# Fitting a Helical Minibinder to a Bacterial Sugar Phosphatase

A surface that mixes small nonpolar side chains, charged groups and exposed backbone poses a chemical problem: a binder must cover the greasy parts without leaving buried polar groups unpartnered. The site considered here, on bacterial D,D-heptose 1,7-bisphosphate phosphatase, was such a surface. It comprised a helix bearing alanines among charged residues, a neighboring strand and the adjoining loops.

Target sequence: MRIQPNPARTKAVFLDRDGVLNRSLVRDGKPLAPCRVEDFEIFADAHDALQTLKQKGFLLVVTTNQPDVGNGFVNGAVVERMHALLAARLPIDDIRVCYHSQSAGCACRKPKPGMILDAARELGIDLGSSYMVGDRWSDIEAGRAAGCRTVFIDRQYDEQRPDDADFDVRSIAEAASVICAATDADA

Starting sequence of the 65-residue minibinder: METFEEAFRRLMREETDPEVLRLIVIFARHIRGLLRDGLRTEEEGVELLEELVRIIKEEIAKRRQ

Structure prediction before any mutation:
Amino acid sequence: MRIQPNPARTKAVFLDRDGVLNRSLVRDGKPLAPCRVEDFEIFADAHDALQTLKQKGFLLVVTTNQPDVGNGFVNGAVVERMHALLAARLPIDDIRVCYHSQSAGCACRKPKPGMILDAARELGIDLGSSYMVGDRWSDIEAGRAAGCRTVFIDRQYDEQRPDDADFDVRSIAEAASVICAATDADA
Amino acid sequence: METFEEAFRRLMREETDPEVLRLIVIFARHIRGLLRDGLRTEEEGVELLEELVRIIKEEIAKRRQ
């Protein structure tokens, strides 16, 4: 019998933005964030995948590194405009952005778990029943460091792949499917 | 000068669409983080919230057509 609810009872899926929800630009096999709103293309399967996760009771939290802003290459207003479009089209519950340059030494830039930990504290998220979905090594490390299960979307970039993700998939739709199956198995 | 929290309350009072109201809450939480981390001033936060609300209302209207 529960006498008092624990506020950390909500489960979440933490989501990278680029290569997970919207198409990355690819140059020389490496992913790059789109720099203009007109290049911001949300994947066709993202909406239904995220709706499936919502129906399973997950909060959906975007966690994205956007260092082009901290490096001075992109105006932060452009990134915020992309996020307005994203949230208007997808059932997102929260958006966390690290705008710092790679050299800033901040706590929030993935692979550090700061954005995940802050969202969990603020929203009452149980990280042990939560997932991190990303397409790069730094996403998987951030999720593991936070205590989430991890789902790697393999976009076949020319870079180091994580070897320790809990699930390997090819799309956000497949990520939603494995998360739902794993969550049903836990019940 | 209007503070960020005053602007947030004003926008919430002025809006009746539940989808827009939900998104204002999401972006206000995000912008509070920017203010807390010193990445935006109060005035910049207000301007950003107003711009984002305008954008989300345009996108929702387009989607509903």

All structures and effects on binding described here came from computation, not experiment.

In the starting model, the binder's second helix reached across the target's helix and strand, while its third lay against the target's helix. Below, residues numbered up to 65 belong to the binder, and all higher numbers to the target. Each variant was made from the current lead, initially the starting design, and its mutations were kept only if predicted binding improved.

## 1. Positions 34 and 48

The first variant changed leucine 34 to isoleucine and leucine 48 to tyrosine. The leucines had rested against target Tyr99 and Glu80, respectively. With these mutations in place, predicted binding was far weaker than for the starting design.

The new side chains kept those partners, but His30 and Leu52 lost their packing against Glu80, and Arg29 lost its hydrogen bond to the Asp93 backbone. The bulky tyrosine may have displaced its neighbors, although neither mutation was tested alone.

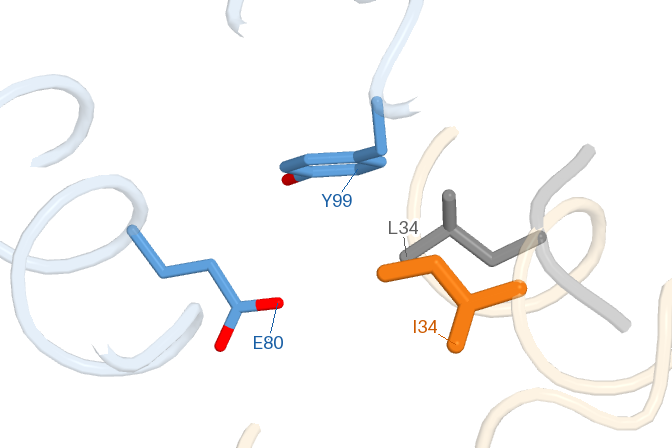
Leucine 34 (gray) to isoleucine (orange), with target Glu80 and Tyr99 in blue. Each close-up shows one of several predicted models, with close polar atoms joined by dashes; a bond that most other predictions lack is treated as absent in the text.

## 2. Positions 36 and 62

This variant combined arginine 36 to glutamate with lysine 62 to isoleucine. Arg36 had formed a salt bridge with target Glu122, whereas Lys62 had no lasting partner. Due to the pair, the modelled interaction was reinforced, and the variant became the current lead.

Neither new residue engaged the target steadily. However, Arg22 gained a hydrogen bond to the Asp93 backbone, Arg29 moved its backbone bond from Asp93 to Ile95, and His30 packed against Ile95 as Phe27 left it. The benefit may have come from this resettling along the strand.

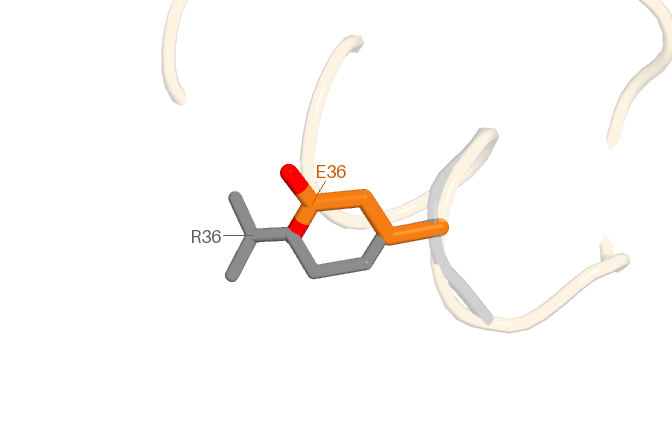
Arginine 36 to glutamate, with the earlier binder superimposed on the new pose.

## 3. Position 26

Next came isoleucine 26 to lysine, at a position that had only grazed target Asp93, Asp94 and Ile95. According to the prediction, the mutation made the binder much worse at holding the target.

Lys26 formed a hydrogen bond to the Asp93 backbone, but Arg22 and Arg29 lost their own backbone bonds. A long cation placed between these arginines probably competed with them.

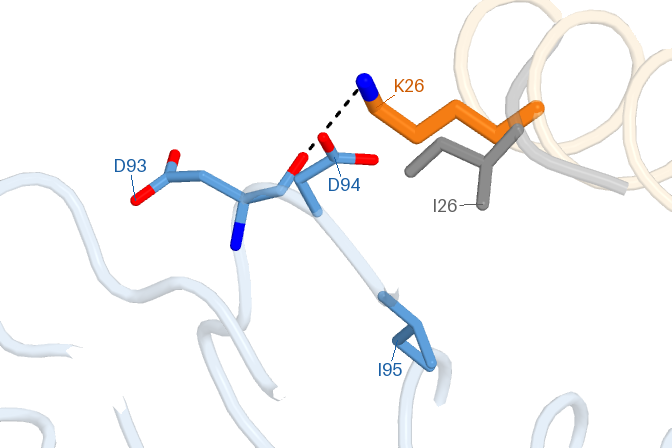
Isoleucine 26 to lysine, beside target Asp93, Asp94 and Ile95.

## 4. Positions 23 and 29

Leucine 23 to valine was paired with arginine 29 to valine. Leu23 had touched target Ala87, while Arg29 had formed a salt bridge with Asp94, bonded to the Ile95 backbone and lain against Arg96 despite their like charges. With both valines in place, computed binding was far weaker than for the current lead.

The binder could not be placed reliably, so its contacts were uninterpretable. Valine cannot supply arginine's charge or reach, which plausibly contributed.

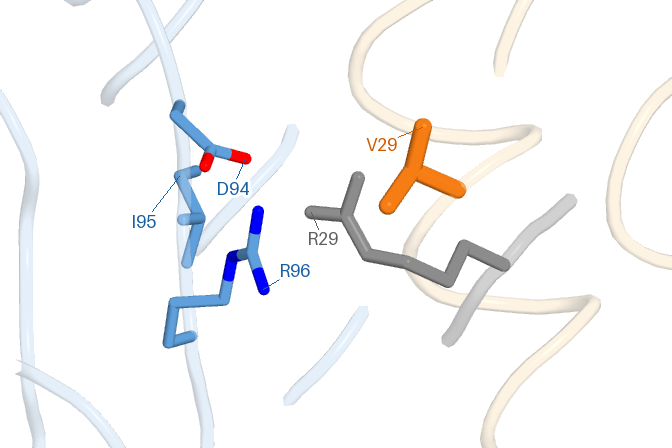
Arginine 29 to valine, with target Asp94, Ile95 and Arg96.

## 5. Position 26

The mutation isoleucine 26 to histidine again replaced the side chain that brushed target residues 93 to 95. Due to this change, the predicted interaction was severely undermined.

His26 hydrogen-bonded to Asp94 and pressed against Asp94 and Ile95, but Arg29 lost its bond to the Ile95 backbone. As with lysine, a new polar contact seemed to come at the expense of a more valuable one.

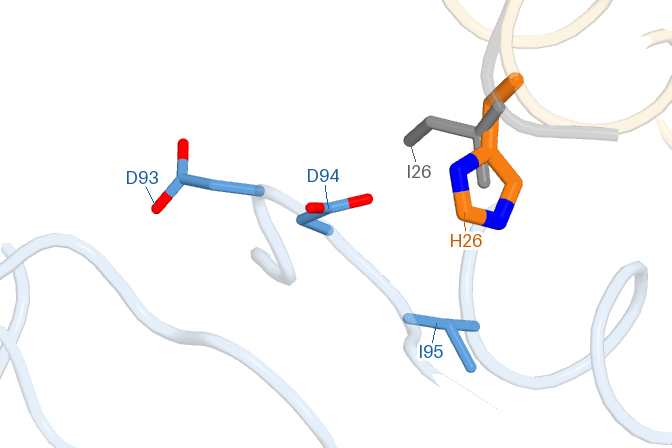
Isoleucine 26 to histidine, beside target Asp93, Asp94 and Ile95.

## 6. Positions 37 and 52

This variant changed aspartate 37 to threonine and leucine 52 to lysine. Asp37 had scarcely reached target His100, whereas Leu52 had lain against Glu80 and Arg81. According to the prediction, the pair left the binder far less able to hold the target.

No dependable arrangement of the complex emerged. Burying a lysine near Arg81 may have been costly, although the threonine could also have contributed.

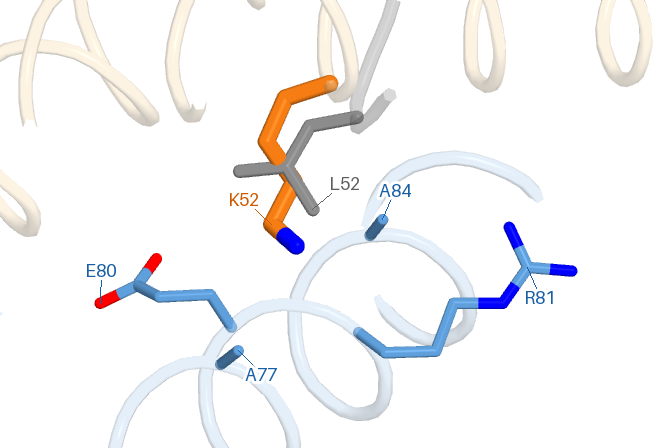
Leucine 52 to lysine, with target Ala77, Glu80, Arg81 and Ala84.

## 7. Position 48

Leucine 48 to arginine replaced a side chain that had covered target Ala77 and Glu80. With arginine in place, binding was predicted to be much weaker than for the current lead.

Arg48 still touched Ala77 and formed a salt bridge with Glu80, yet Arg22, Arg29 and His30 all lost hydrogen bonding to the target backbone. Accommodating the longer side chain probably shifted the binder along the strand.

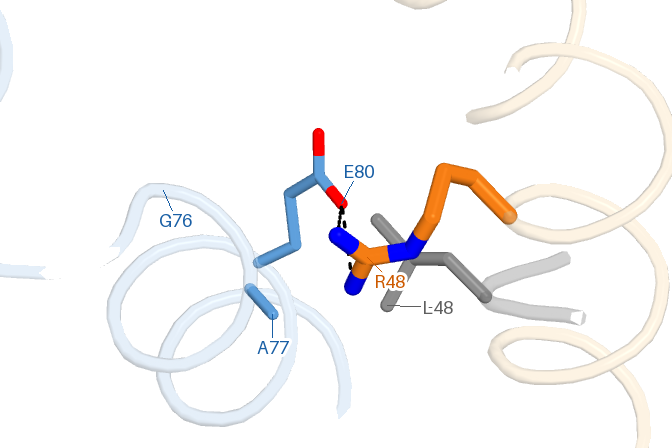
Leucine 48 to arginine, near target Gly76, Ala77 and Glu80.

## 8. Positions 27 and 55

Phenylalanine 27 to leucine accompanied isoleucine 55 to phenylalanine. Phe27 had spanned target His83, Ala84 and Ala87, and Ile55 had touched Arg81 and Ala84. Due to these mutations, the computed interaction was greatly weakened.

Phe55 additionally reached Leu85, but Leu27 retained only Ala84, and the bonds from Arg22 to Asp93 and from Arg29 to Ile95 disappeared. A ring at position 55 apparently could not substitute for one at 27, though their separate effects remained unknown.

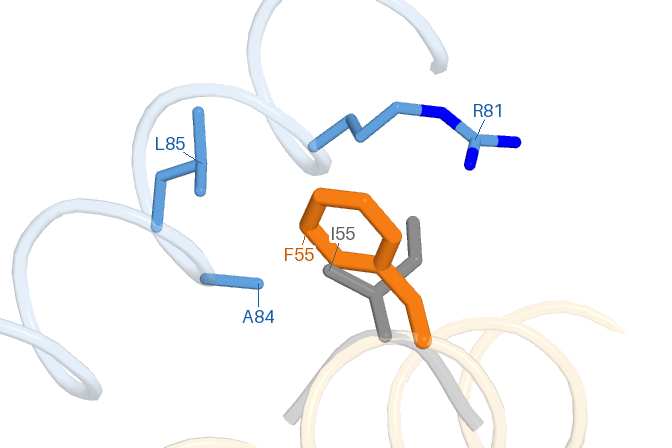
Isoleucine 55 to phenylalanine, with target Arg81, Ala84 and Leu85.

## 9. Position 58

Glutamate 58 to arginine reversed the charge of a residue that had no persistent contact with the target. According to the prediction, it made the binder better at holding the target. Arg58 therefore joined Glu36 and Ile62 in the current lead.

The arginine found no steady partner either, so the contacts did not explain the gain. Longer-range electrostatics was one possible cause.

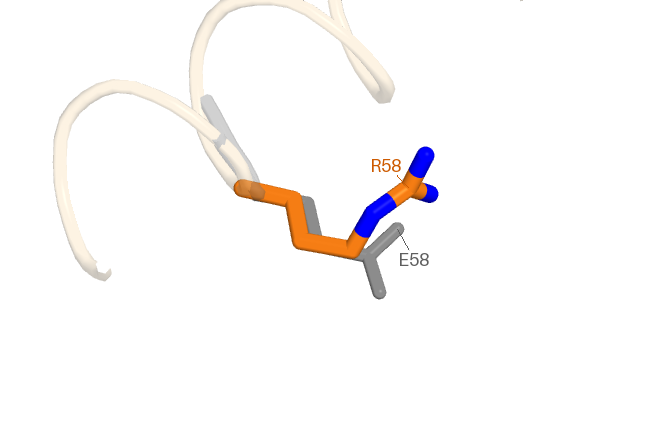
Glutamate 58 to arginine, with no target residue near enough to be shown.

## 10. Positions 22 and 29

This variant changed arginine 22 to alanine and arginine 29 to isoleucine. Arg22 had bonded to the target backbone at Ile92 and Asp93, and Arg29 had engaged Asp94, Ile95 and Arg96. With both replacements in place, expected binding was far weaker than for the current lead.

Neither new residue maintained contact with the target. Removing these polar anchors was the likely cause.

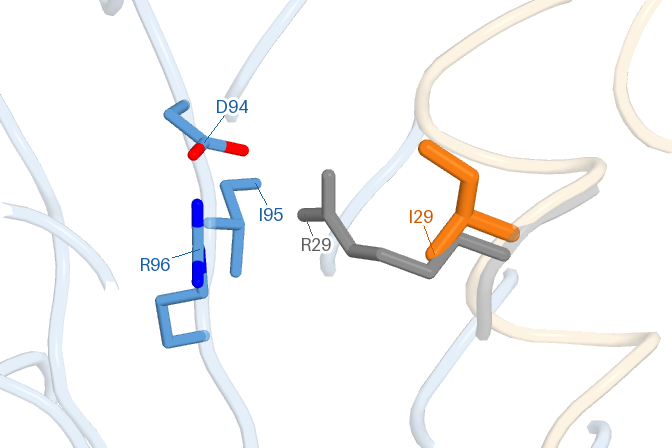
Arginine 29 to isoleucine, with target Asp94, Ile95 and Arg96.

## 11. Positions 48 and 63

Leucine 48 to lysine was combined with arginine 63 to methionine. Leu48 had touched target Ala77 and Glu80, and Arg63 had bonded to the Ala88 backbone. Due to the pair, the modelled interaction was sharply undermined.

Lys48 formed a salt bridge with Glu80, and Met63 settled against Ala88 and Arg89, but Arg22 and Arg29 lost their bonds to Asp93 and Ile95, respectively. The resemblance to variant 7 suggested, without proving, that a cation at 48 was again disruptive.

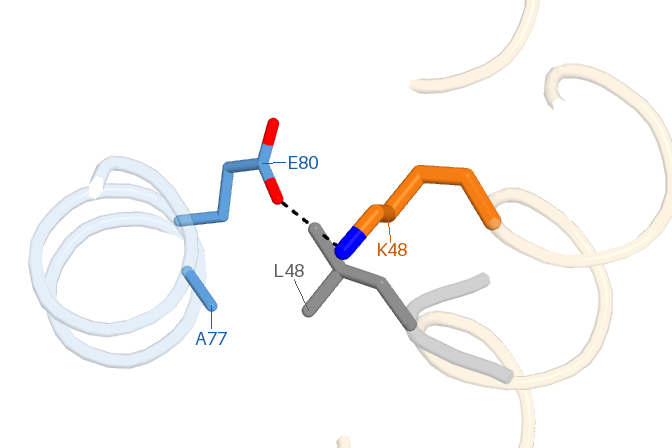
Leucine 48 to lysine, near target Ala77 and Glu80.

## 12. Position 29

Arginine 29 to tyrosine altered only the residue that had engaged target Asp94, Ile95 and Arg96. According to the prediction, it made the binder far worse at holding the target.

Tyr29 made no lasting contact, and extra packing by Leu52 and Ile55 did not compensate. Like valine and isoleucine, tyrosine lacks the charged guanidinium group that this position seemed to require.

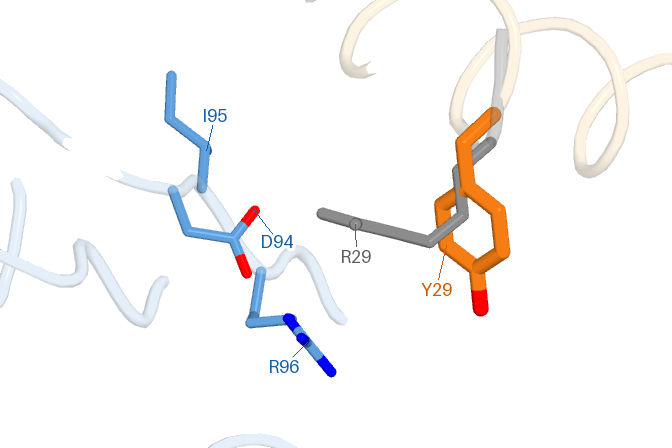
Arginine 29 to tyrosine, with target Asp94, Ile95 and Arg96.

## 13. Positions 26 and 56

Isoleucine 26 to histidine returned alongside isoleucine 56 to glutamine. Ile26 had skimmed the target strand, and Ile56 had rested on Ala84. With both mutations in place, predicted binding fell far below that of the current lead.

The binder's placement was too uncertain to interpret. His26 had already been unfavorable alone, and a polar amide over Ala84 may have added a penalty.

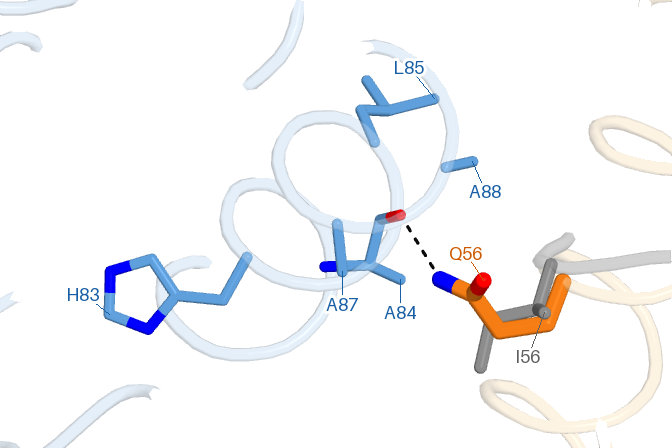
Isoleucine 56 to glutamine, with target His83, Ala84, Leu85, Ala87 and Ala88.

## 14. Positions 40 and 51

This variant changed arginine 40 to serine and glutamate 51 to tyrosine. Arg40, in a binder loop, had hydrogen-bonded to target Asn75, and Glu51 had formed a salt bridge with Arg81. The computed interaction was essentially undisturbed, and the mutations were not kept.

Ser40 let go of Asn75, while Tyr51 still lay against Arg81. A new hydrogen bond from Asp37 to His100 may have offset the lost polar contacts and reduced packing by Ile55 and Ile60.

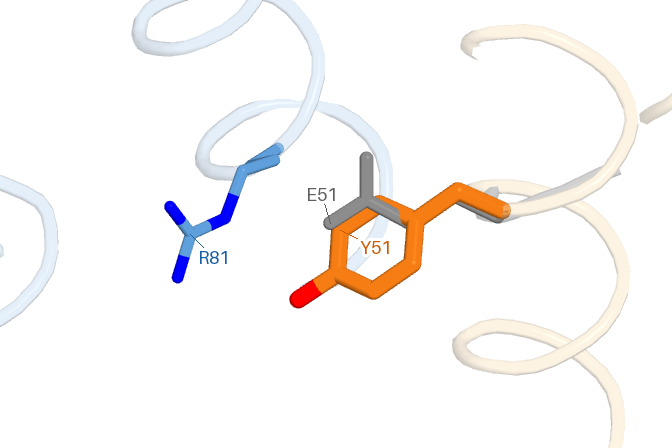
Glutamate 51 to tyrosine, beside target Arg81.

## 15. Position 30

Histidine 30 to serine replaced a residue that had touched target Glu80, Ile95 and Val97, hydrogen-bonding to Glu80 and the Ile95 backbone. According to the prediction, the binder was no better or worse at holding the target, so His30 stayed.

Ser30 kept only the Glu80 bond, and Asp37 again bonded to His100. A small hydrogen-bond donor apparently sufficed here.

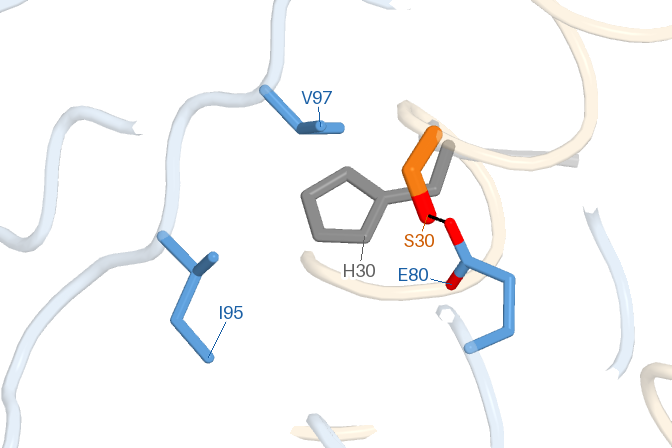
Histidine 30 to serine, with target Glu80, Ile95 and Val97.

## 16. Positions 52 and 63

Leucine 52 to alanine was paired with arginine 63 to lysine. Leu52 had contacted target Glu80 and Arg81, and Arg63 the Ala88 backbone. With these mutations in place, modelled binding was much weaker than for the current lead.

Ala52 only grazed Ala84, and Lys63 hardly reached Ala88. Phe27 left Ala87, Arg22 released Asp93, and Arg29 moved its backbone bond from Ile95 to Asp93. Together, the shorter side chains probably let the binder slip.

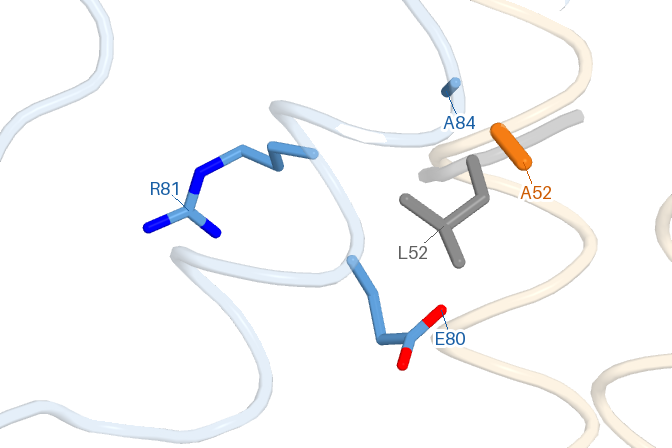
Leucine 52 to alanine, with target Glu80, Arg81 and Ala84.

## 17. Positions 34 and 40

This variant changed leucine 34 to methionine and arginine 40 to tyrosine. Leu34 had touched target Gly76 and Tyr99, and Arg40 had bonded to Asn75. The predicted interaction was about as strong as before, and the current lead remained.

Met34 kept leucine's partners and added Glu80, while Tyr40 bonded to Asn75 and the Ala77 backbone. Each replacement seemed to preserve its predecessor's role.

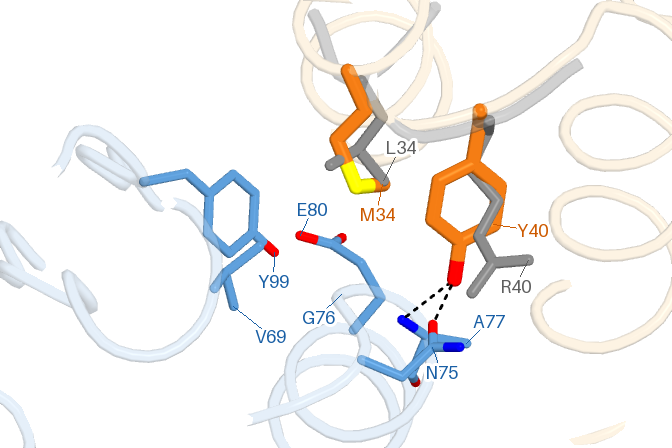
Leucine 34 to methionine and arginine 40 to tyrosine, near target Asn75, Gly76, Ala77, Glu80 and Tyr99.

## What the predictions favored

The best design was variant 9, carrying arginine 36 to glutamate, glutamate 58 to arginine and lysine 62 to isoleucine. Its predicted binding was far better than the starting design's, and its interface was modelled with confidence.

Final sequence: METFEEAFRRLMREETDPEVLRLIVIFARHIRGLLEDGLRTEEEGVELLEELVRIIKREIAIRRQ

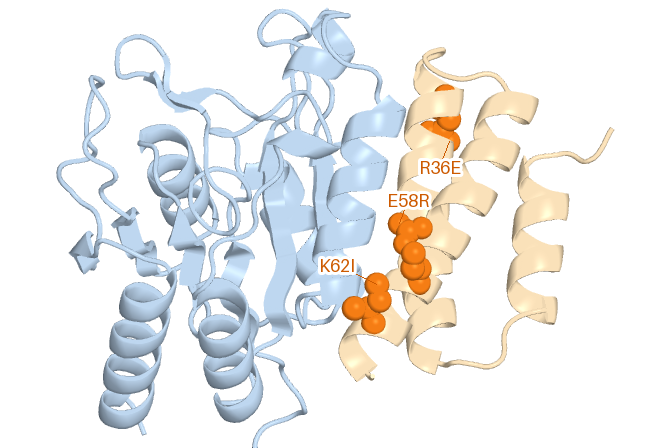
The final complex, with the target pale blue, the binder pale orange and the mutated side chains as orange spheres.

Along the target's strand and adjoining loop, the predictions favored arginines at binder positions 22 and 29, bonded to exposed backbone. The evidence was strongest for Arg29, which also paired with Asp94. Between them, nonpolar Ile26 was preferred to lysine or histidine.

Over the target's helix, they favored a hydrophobic face of Leu23, Phe27, Leu48, Leu52, Ile55 and Ile56, although only Leu48 was tested alone. Arg63 bonded to the backbone at Ala88. Positions 30, 34, 40 and 51 accepted some substitutions, while the gains came from new residues with no steady target contact.

The changes to avoid, by these predictions, were replacing Arg29, introducing charge into the hydrophobic face, and adding a salt bridge or hydrogen bond at the cost of Arg29's hold on the Ile95 backbone.